A tyrosine on a loop, with an aspartate and a glycine just before it, marked the site on our target, a halobacterial output domain-containing protein from the Rhizobium/Agrobacterium group. Every structure and binding effect here came from modeling, and none was tested experimentally.

The target sequence, possibly one domain of the protein, was: MINPREQVISCFNERGSVVTIIKAMRKPDPDAVDEAPLTVIYYTVDGYLVELLPDGNFEIVLTREKLTRAK

The starting nanobody was: QVQLVETGGGLVQAGGSLRLSCVASGGTFSRYDMGWFRQAPGKERDFVAGISRIFGYTYYQDSVKGRFTISRDNAKNTVYLQMNSLKPEDTAVYYCKAVNLSYSSGGYTTEVWGRGTLVTVSS

Numbering ran sequentially along each chain, without an antibody scheme, and all substitutions were in the nanobody. That tyrosine was the target's Y48. The nanobody's CDR2 lay against it, with D33 of CDR1 alongside. CDR3 covered the target's hydrophobic I41, L49, V61 and L62, while at the edges the nanobody's R31 and E111 formed salt bridges with the target's D29 and R64.

We began with I54→K in CDR2 and T109→I in CDR3, and this variant was predicted to bind better than the start. Threonine had contacted the target's V61, whereas isoleucine also reached L49 and E51. K54 made no steady contact, replacing an isoleucine that had only grazed the target's G47. Fuller hydrophobic coverage at 109 was the likelier explanation, though neither change was tried alone. Both were carried forward.

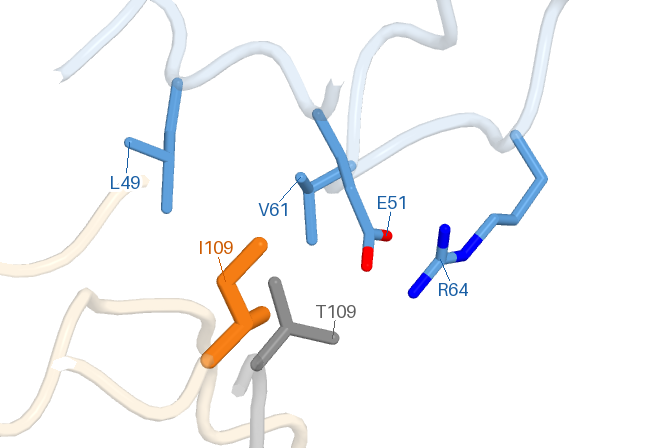
T109→I near the target's L49, E51, V61 and R64, with the old side chain gray, the new one orange and target residues blue. Each close-up shows one of several predicted models, with close polar atoms joined by dashes; the text goes by what most predictions agree on, which may be fewer bonds.

Next came S52→K, Y57→D and Y59→F in CDR2, with Y103→T in CDR3. The calculation strongly disfavored them against the best design so far and found no reliable binding arrangement. The nanobody's S52 had hydrogen-bonded to the backbone of the target's D46, in a spot where lysine might not fit. D57 would have put negative charge beside that aspartate, and F59 lacked the hydroxyl for bonding to the target's R15. Any of these could have contributed.

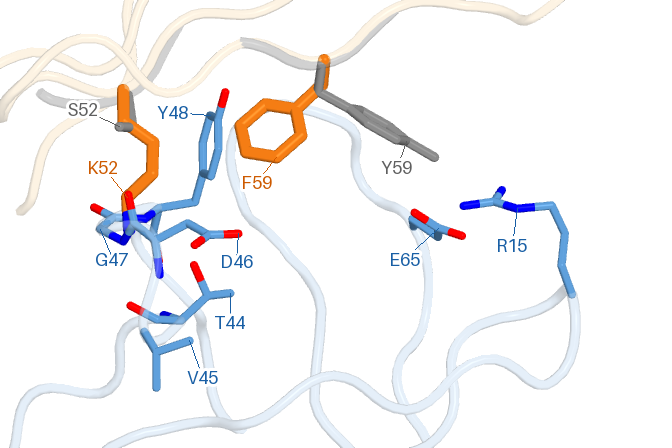
S52→K and Y59→F laid onto the earlier pose, near the target's R15, D46, G47 and Y48.

A variant combining D33→F, S52→I, R53→N and N100→D was also predicted to bind far worse. The nanobody's D33 had rested against the target's Y48 and L62 and hydrogen-bonded to the backbone of L49. Phenylalanine at 33 and isoleucine at 52 both traded compact hydrogen-bonding side chains for nonpolar bulk. That was a plausible cause, but the model gave no dependable complex to inspect.

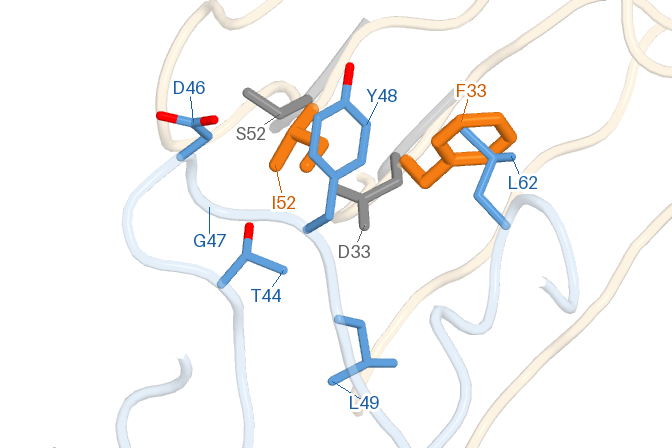
D33→F and S52→I on the earlier pose, with the target's D46, Y48, L49 and L62.

With R53→V in CDR2 and Y103→G, predicted binding fell sharply, and the nanobody's placement became uncertain. Its R53 had only brushed the target, while its Y103 had leaned on the target's P28 and D29. Glycine removed that ring and may have loosened CDR3, although the valine's share remained unknown.

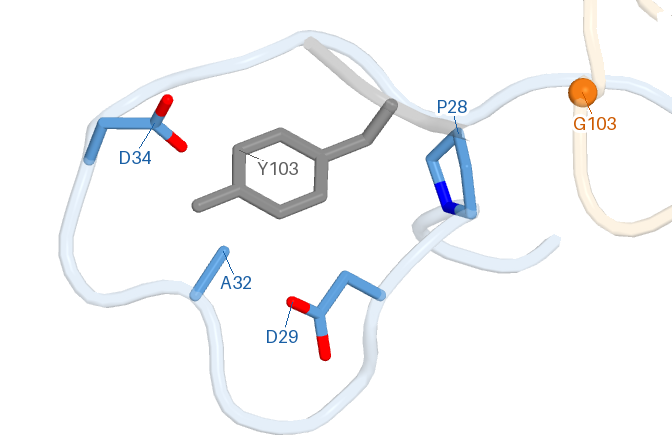
Y103→G superimposed on the earlier pose, beside the target's P28 and D29.

R31→K in CDR1 and L101→R in CDR3 were heavily disfavored too, yielding no credible complex. Lysine kept the charge that had paired with the target's D29 and D31, though with shorter reach. Arginine brought a charge to where leucine had nestled against the target's I41 and L49, which seemed the harsher change.

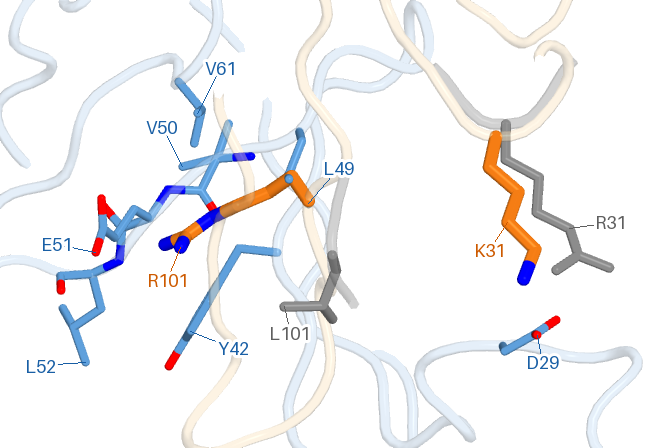
L101→R and R31→K on the earlier pose, with the target's D29, L49, E51 and V61.

We then tried G35→F, S52→Y, Y59→F and N100→R, for which the prediction was much worse binding. No trustworthy pose emerged. The nanobody's G35 had sat at the fringe of the target's L62 and its S52 tight against Y48, so aromatic rings may have crowded both places. The bond to the target's R15 was again forfeited, and the effect of R100 could not be separated.

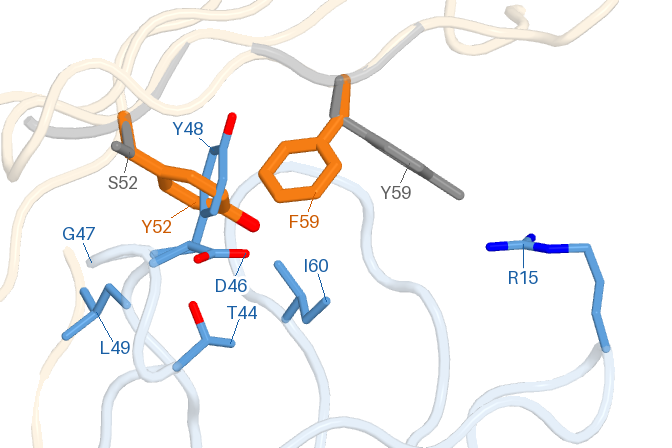
S52→Y and Y59→F laid onto the earlier pose, near the target's R15, D46 and Y48.

The calculation strongly disfavored R31→S with Y57→F, leaving the binding geometry unresolved. Serine could not maintain the salt bridges to the target's D29 and D31. Phenylalanine kept the ring that had touched the target's D46 and dropped only a hydroxyl, so the lost charge was the more natural suspect.

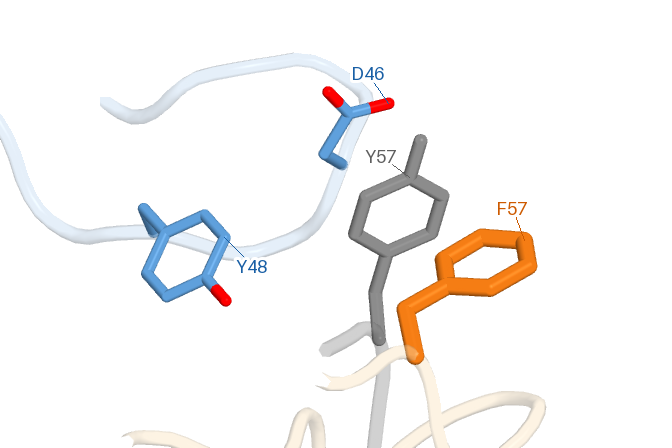
Y57→F beside the target's D46 and Y48.

G50→M in CDR2 and V99→I in CDR3 were likewise predicted to bind far worse, without a convincing pose. The nanobody's G50 had made a backbone hydrogen bond with the target's Y48, and its V99 had fitted against V61 and L62. Both substitutions added volume where the chains already met closely, suggesting little room to spare.

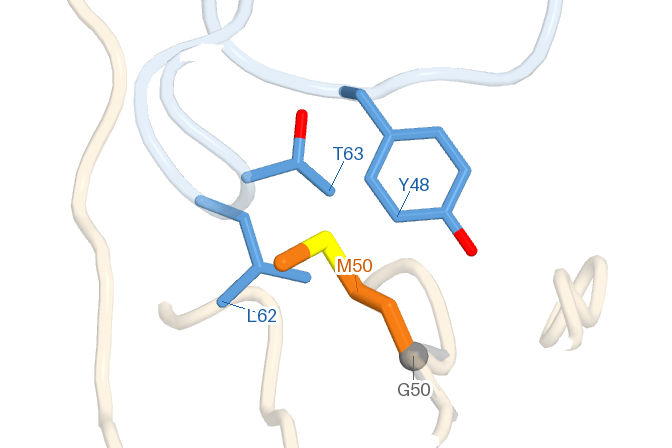
G50→M on the earlier pose, among the target's Y48, L62 and T63.

The variant with M34→V in CDR1 and Y57→S was favored by the calculation. Position 34 stayed marginal to the interface. Serine preserved the tyrosine's contact with the target's D46 and backbone bond to Y48, and added a hydrogen bond to the D46 backbone. The nanobody's K54 now met the target's Y43 and G47, and its F55 met V45, although its S52 lost a backbone bond to Y48. A smaller residue at 57 may have let CDR2 settle against the loop. This became the best design so far.

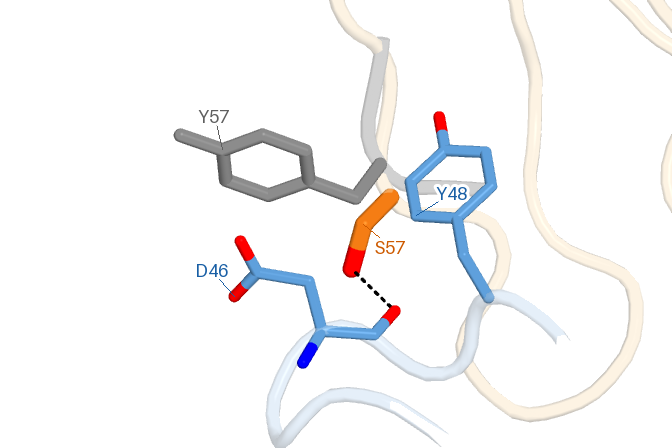
Y57→S next to the target's D46 and Y48.

On that background, V34→A and Y103→F left predicted binding about the same. Alanine skimmed the target's L62 as valine had. The nanobody's Y103 had by now no steady contact, and phenylalanine found the target's P28 without evident benefit. Neither change was kept.

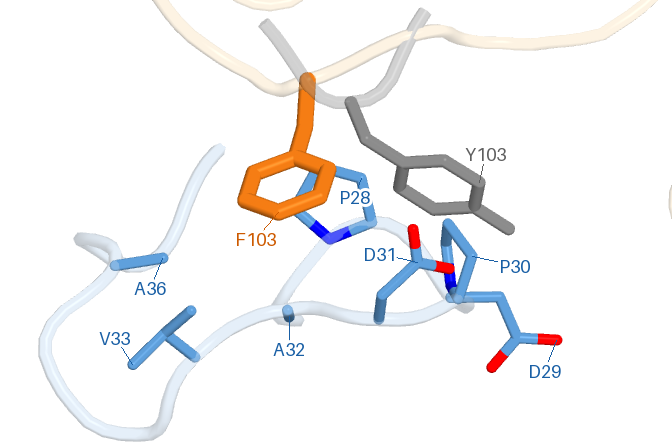
Y103→F beside the target's loop from P28 to A36.

Pairing S57→Y with Y103→F gave a variant predicted to bind worse. The restored tyrosine lost serine's hydrogen bond to the target's D46 backbone, while F103 lay against the target's R26, T39 and I41. Since F103 had just been tolerated, the large ring at 57 probably accounted for the decline.

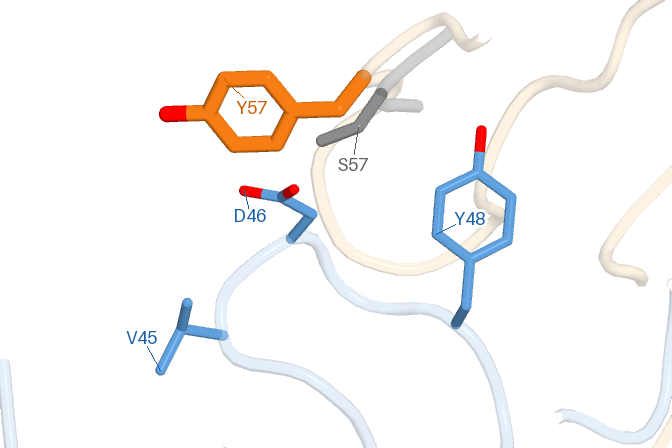
S57→Y near the target's V45, D46 and Y48.

In CDR3, K97→R with L101→T was disfavored. Arginine retained lysine's hydrogen bonds to the backbone of the target's V61 and L62, and its like charge near R64, but no longer nestled against L62. Threonine held the target's L49 and lost I41. The nanobody's E111 also gave up its salt bridge to R64, and a new contact between its Y59 and the target's T63 apparently did not compensate.

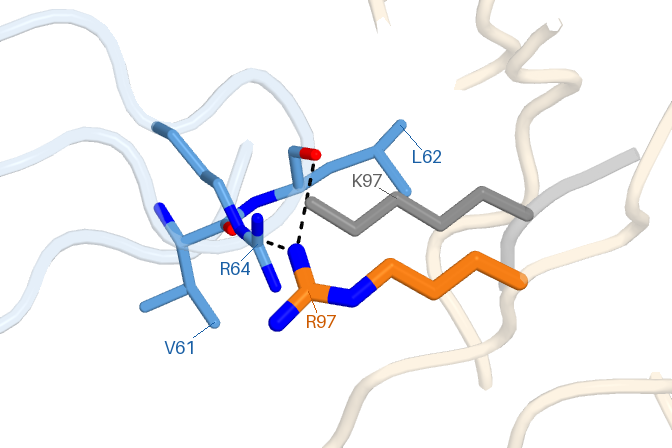
K97→R with the target's V61, L62 and R64.

For D33→L with S57→K, the prediction was far worse binding, and the model could not place the nanobody reliably. Leucine was close to aspartate in size, but its side chain could not bond to the target's L49 backbone. Lysine offered a charge complementary to the target's D46, yet may have been too long for the space serine had occupied.

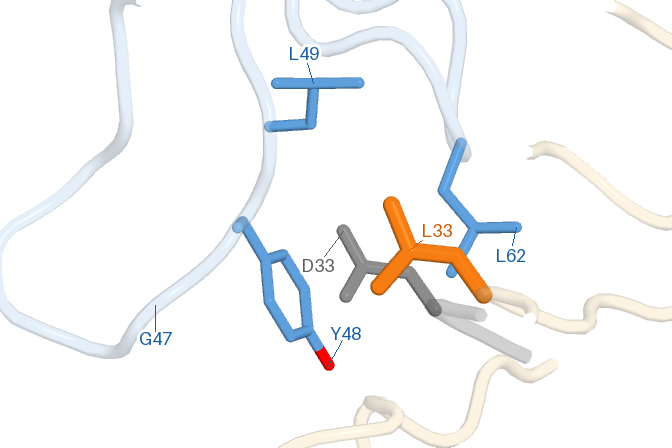
D33→L laid onto the earlier pose, with the target's Y48, L49 and L62.

S57→V and T58→S in CDR2 made little difference to the prediction and were not adopted. Valine kept the contact with the target's D46 and the backbone bond to Y48, but lost serine's extra hydrogen bond, while position 58 remained peripheral. This suggested that compactness at 57 mattered more than the hydroxyl.

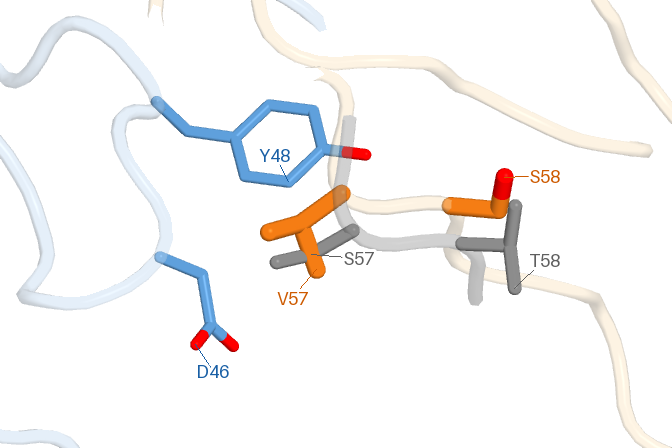
S57→V and T58→S beside the target's D46 and Y48.

D33→Y with F55→L was strongly disfavored by the calculation, and no settled complex resulted. Tyrosine put a ring where the small aspartate had fitted beside the target's Y48, and leucine replaced the CDR2 ring covering the target's V45, D46 and G47. Every replacement of the nanobody's D33 had now fared badly, though always in company with other substitutions.

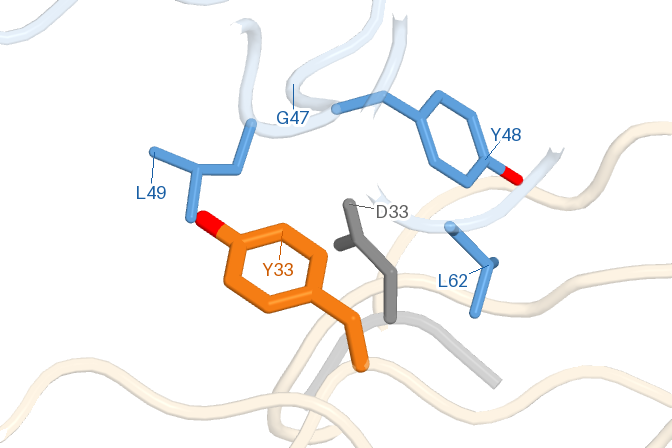
D33→Y on the earlier pose, near the target's G47, Y48, L49 and L62.

A variant carrying V34→A, R53→S, N100→R and G107→P was predicted to bind better, and all four were kept. Where asparagine had hardly reached the target's L49, R100 formed a salt bridge with the target's D29. S53 had no steady contact, and A34 and P107 made only glancing ones. The nanobody's L101 gained the target's P28, and its Y103 gained A36 and P37, perhaps because proline stiffened CDR3. The salt bridge was an appealing explanation, but it was not isolated, and R100 had earlier appeared in a heavily disfavored variant alongside bulky substitutions at 35 and 52.

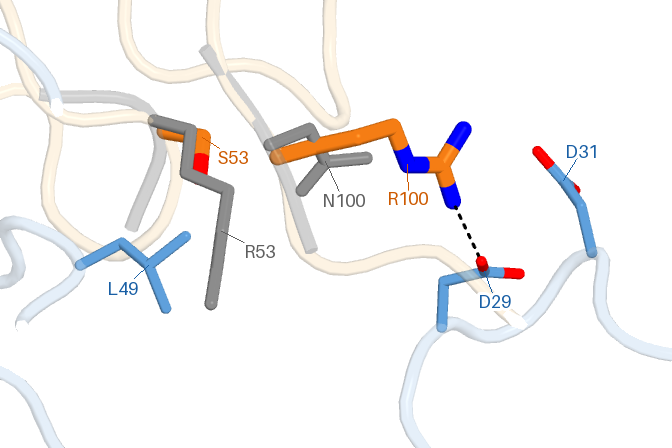
N100→R and R53→S with the target's D29, D31 and L49.

That variant was the best overall, with a confidently modeled interface and far better predicted binding than the start. It carried M34→A, R53→S, I54→K, Y57→S, N100→R, G107→P and T109→I.

Its sequence was: QVQLVETGGGLVQAGGSLRLSCVASGGTFSRYDAGWFRQAPGKERDFVAGISSKFGSTYYQDSVKGRFTISRDNAKNTVYLQMNSLKPEDTAVYYCKAVRLSYSSGPYITEVWGRGTLVTVSS

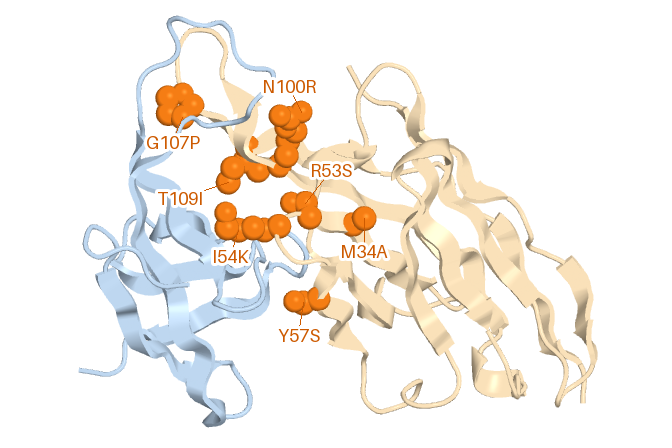
The final complex, with the target pale blue, the nanobody pale orange and side chains differing from the start as orange spheres.

So what did this target want? Along its D46 to L49 loop, the predictions favored compact nanobody residues and hydrogen bonds to the backbone: aspartate at 33, glycine at 50, serine at 52, and serine or valine at 57, with F55 covering the loop. Over the target's I41, L49, V61 and L62, they favored aliphatic side chains, namely the nanobody's V99, L101 and I109, with an aromatic ring at 103 toward the target's P28. At the edges, the favored design paired its R31 and R100 with the target's D31 and D29, and its E111 with R64, while its K97 bonded to the target's backbone and its Y59 to R15.

The predictions disfavored variants that added bulk at nanobody positions 33, 35, 50 or 52, put long or aromatic side chains in place of S57, made 101 polar or charged, or gave up R31. Because substitutions always came in groups, each of these preferences remained an inference.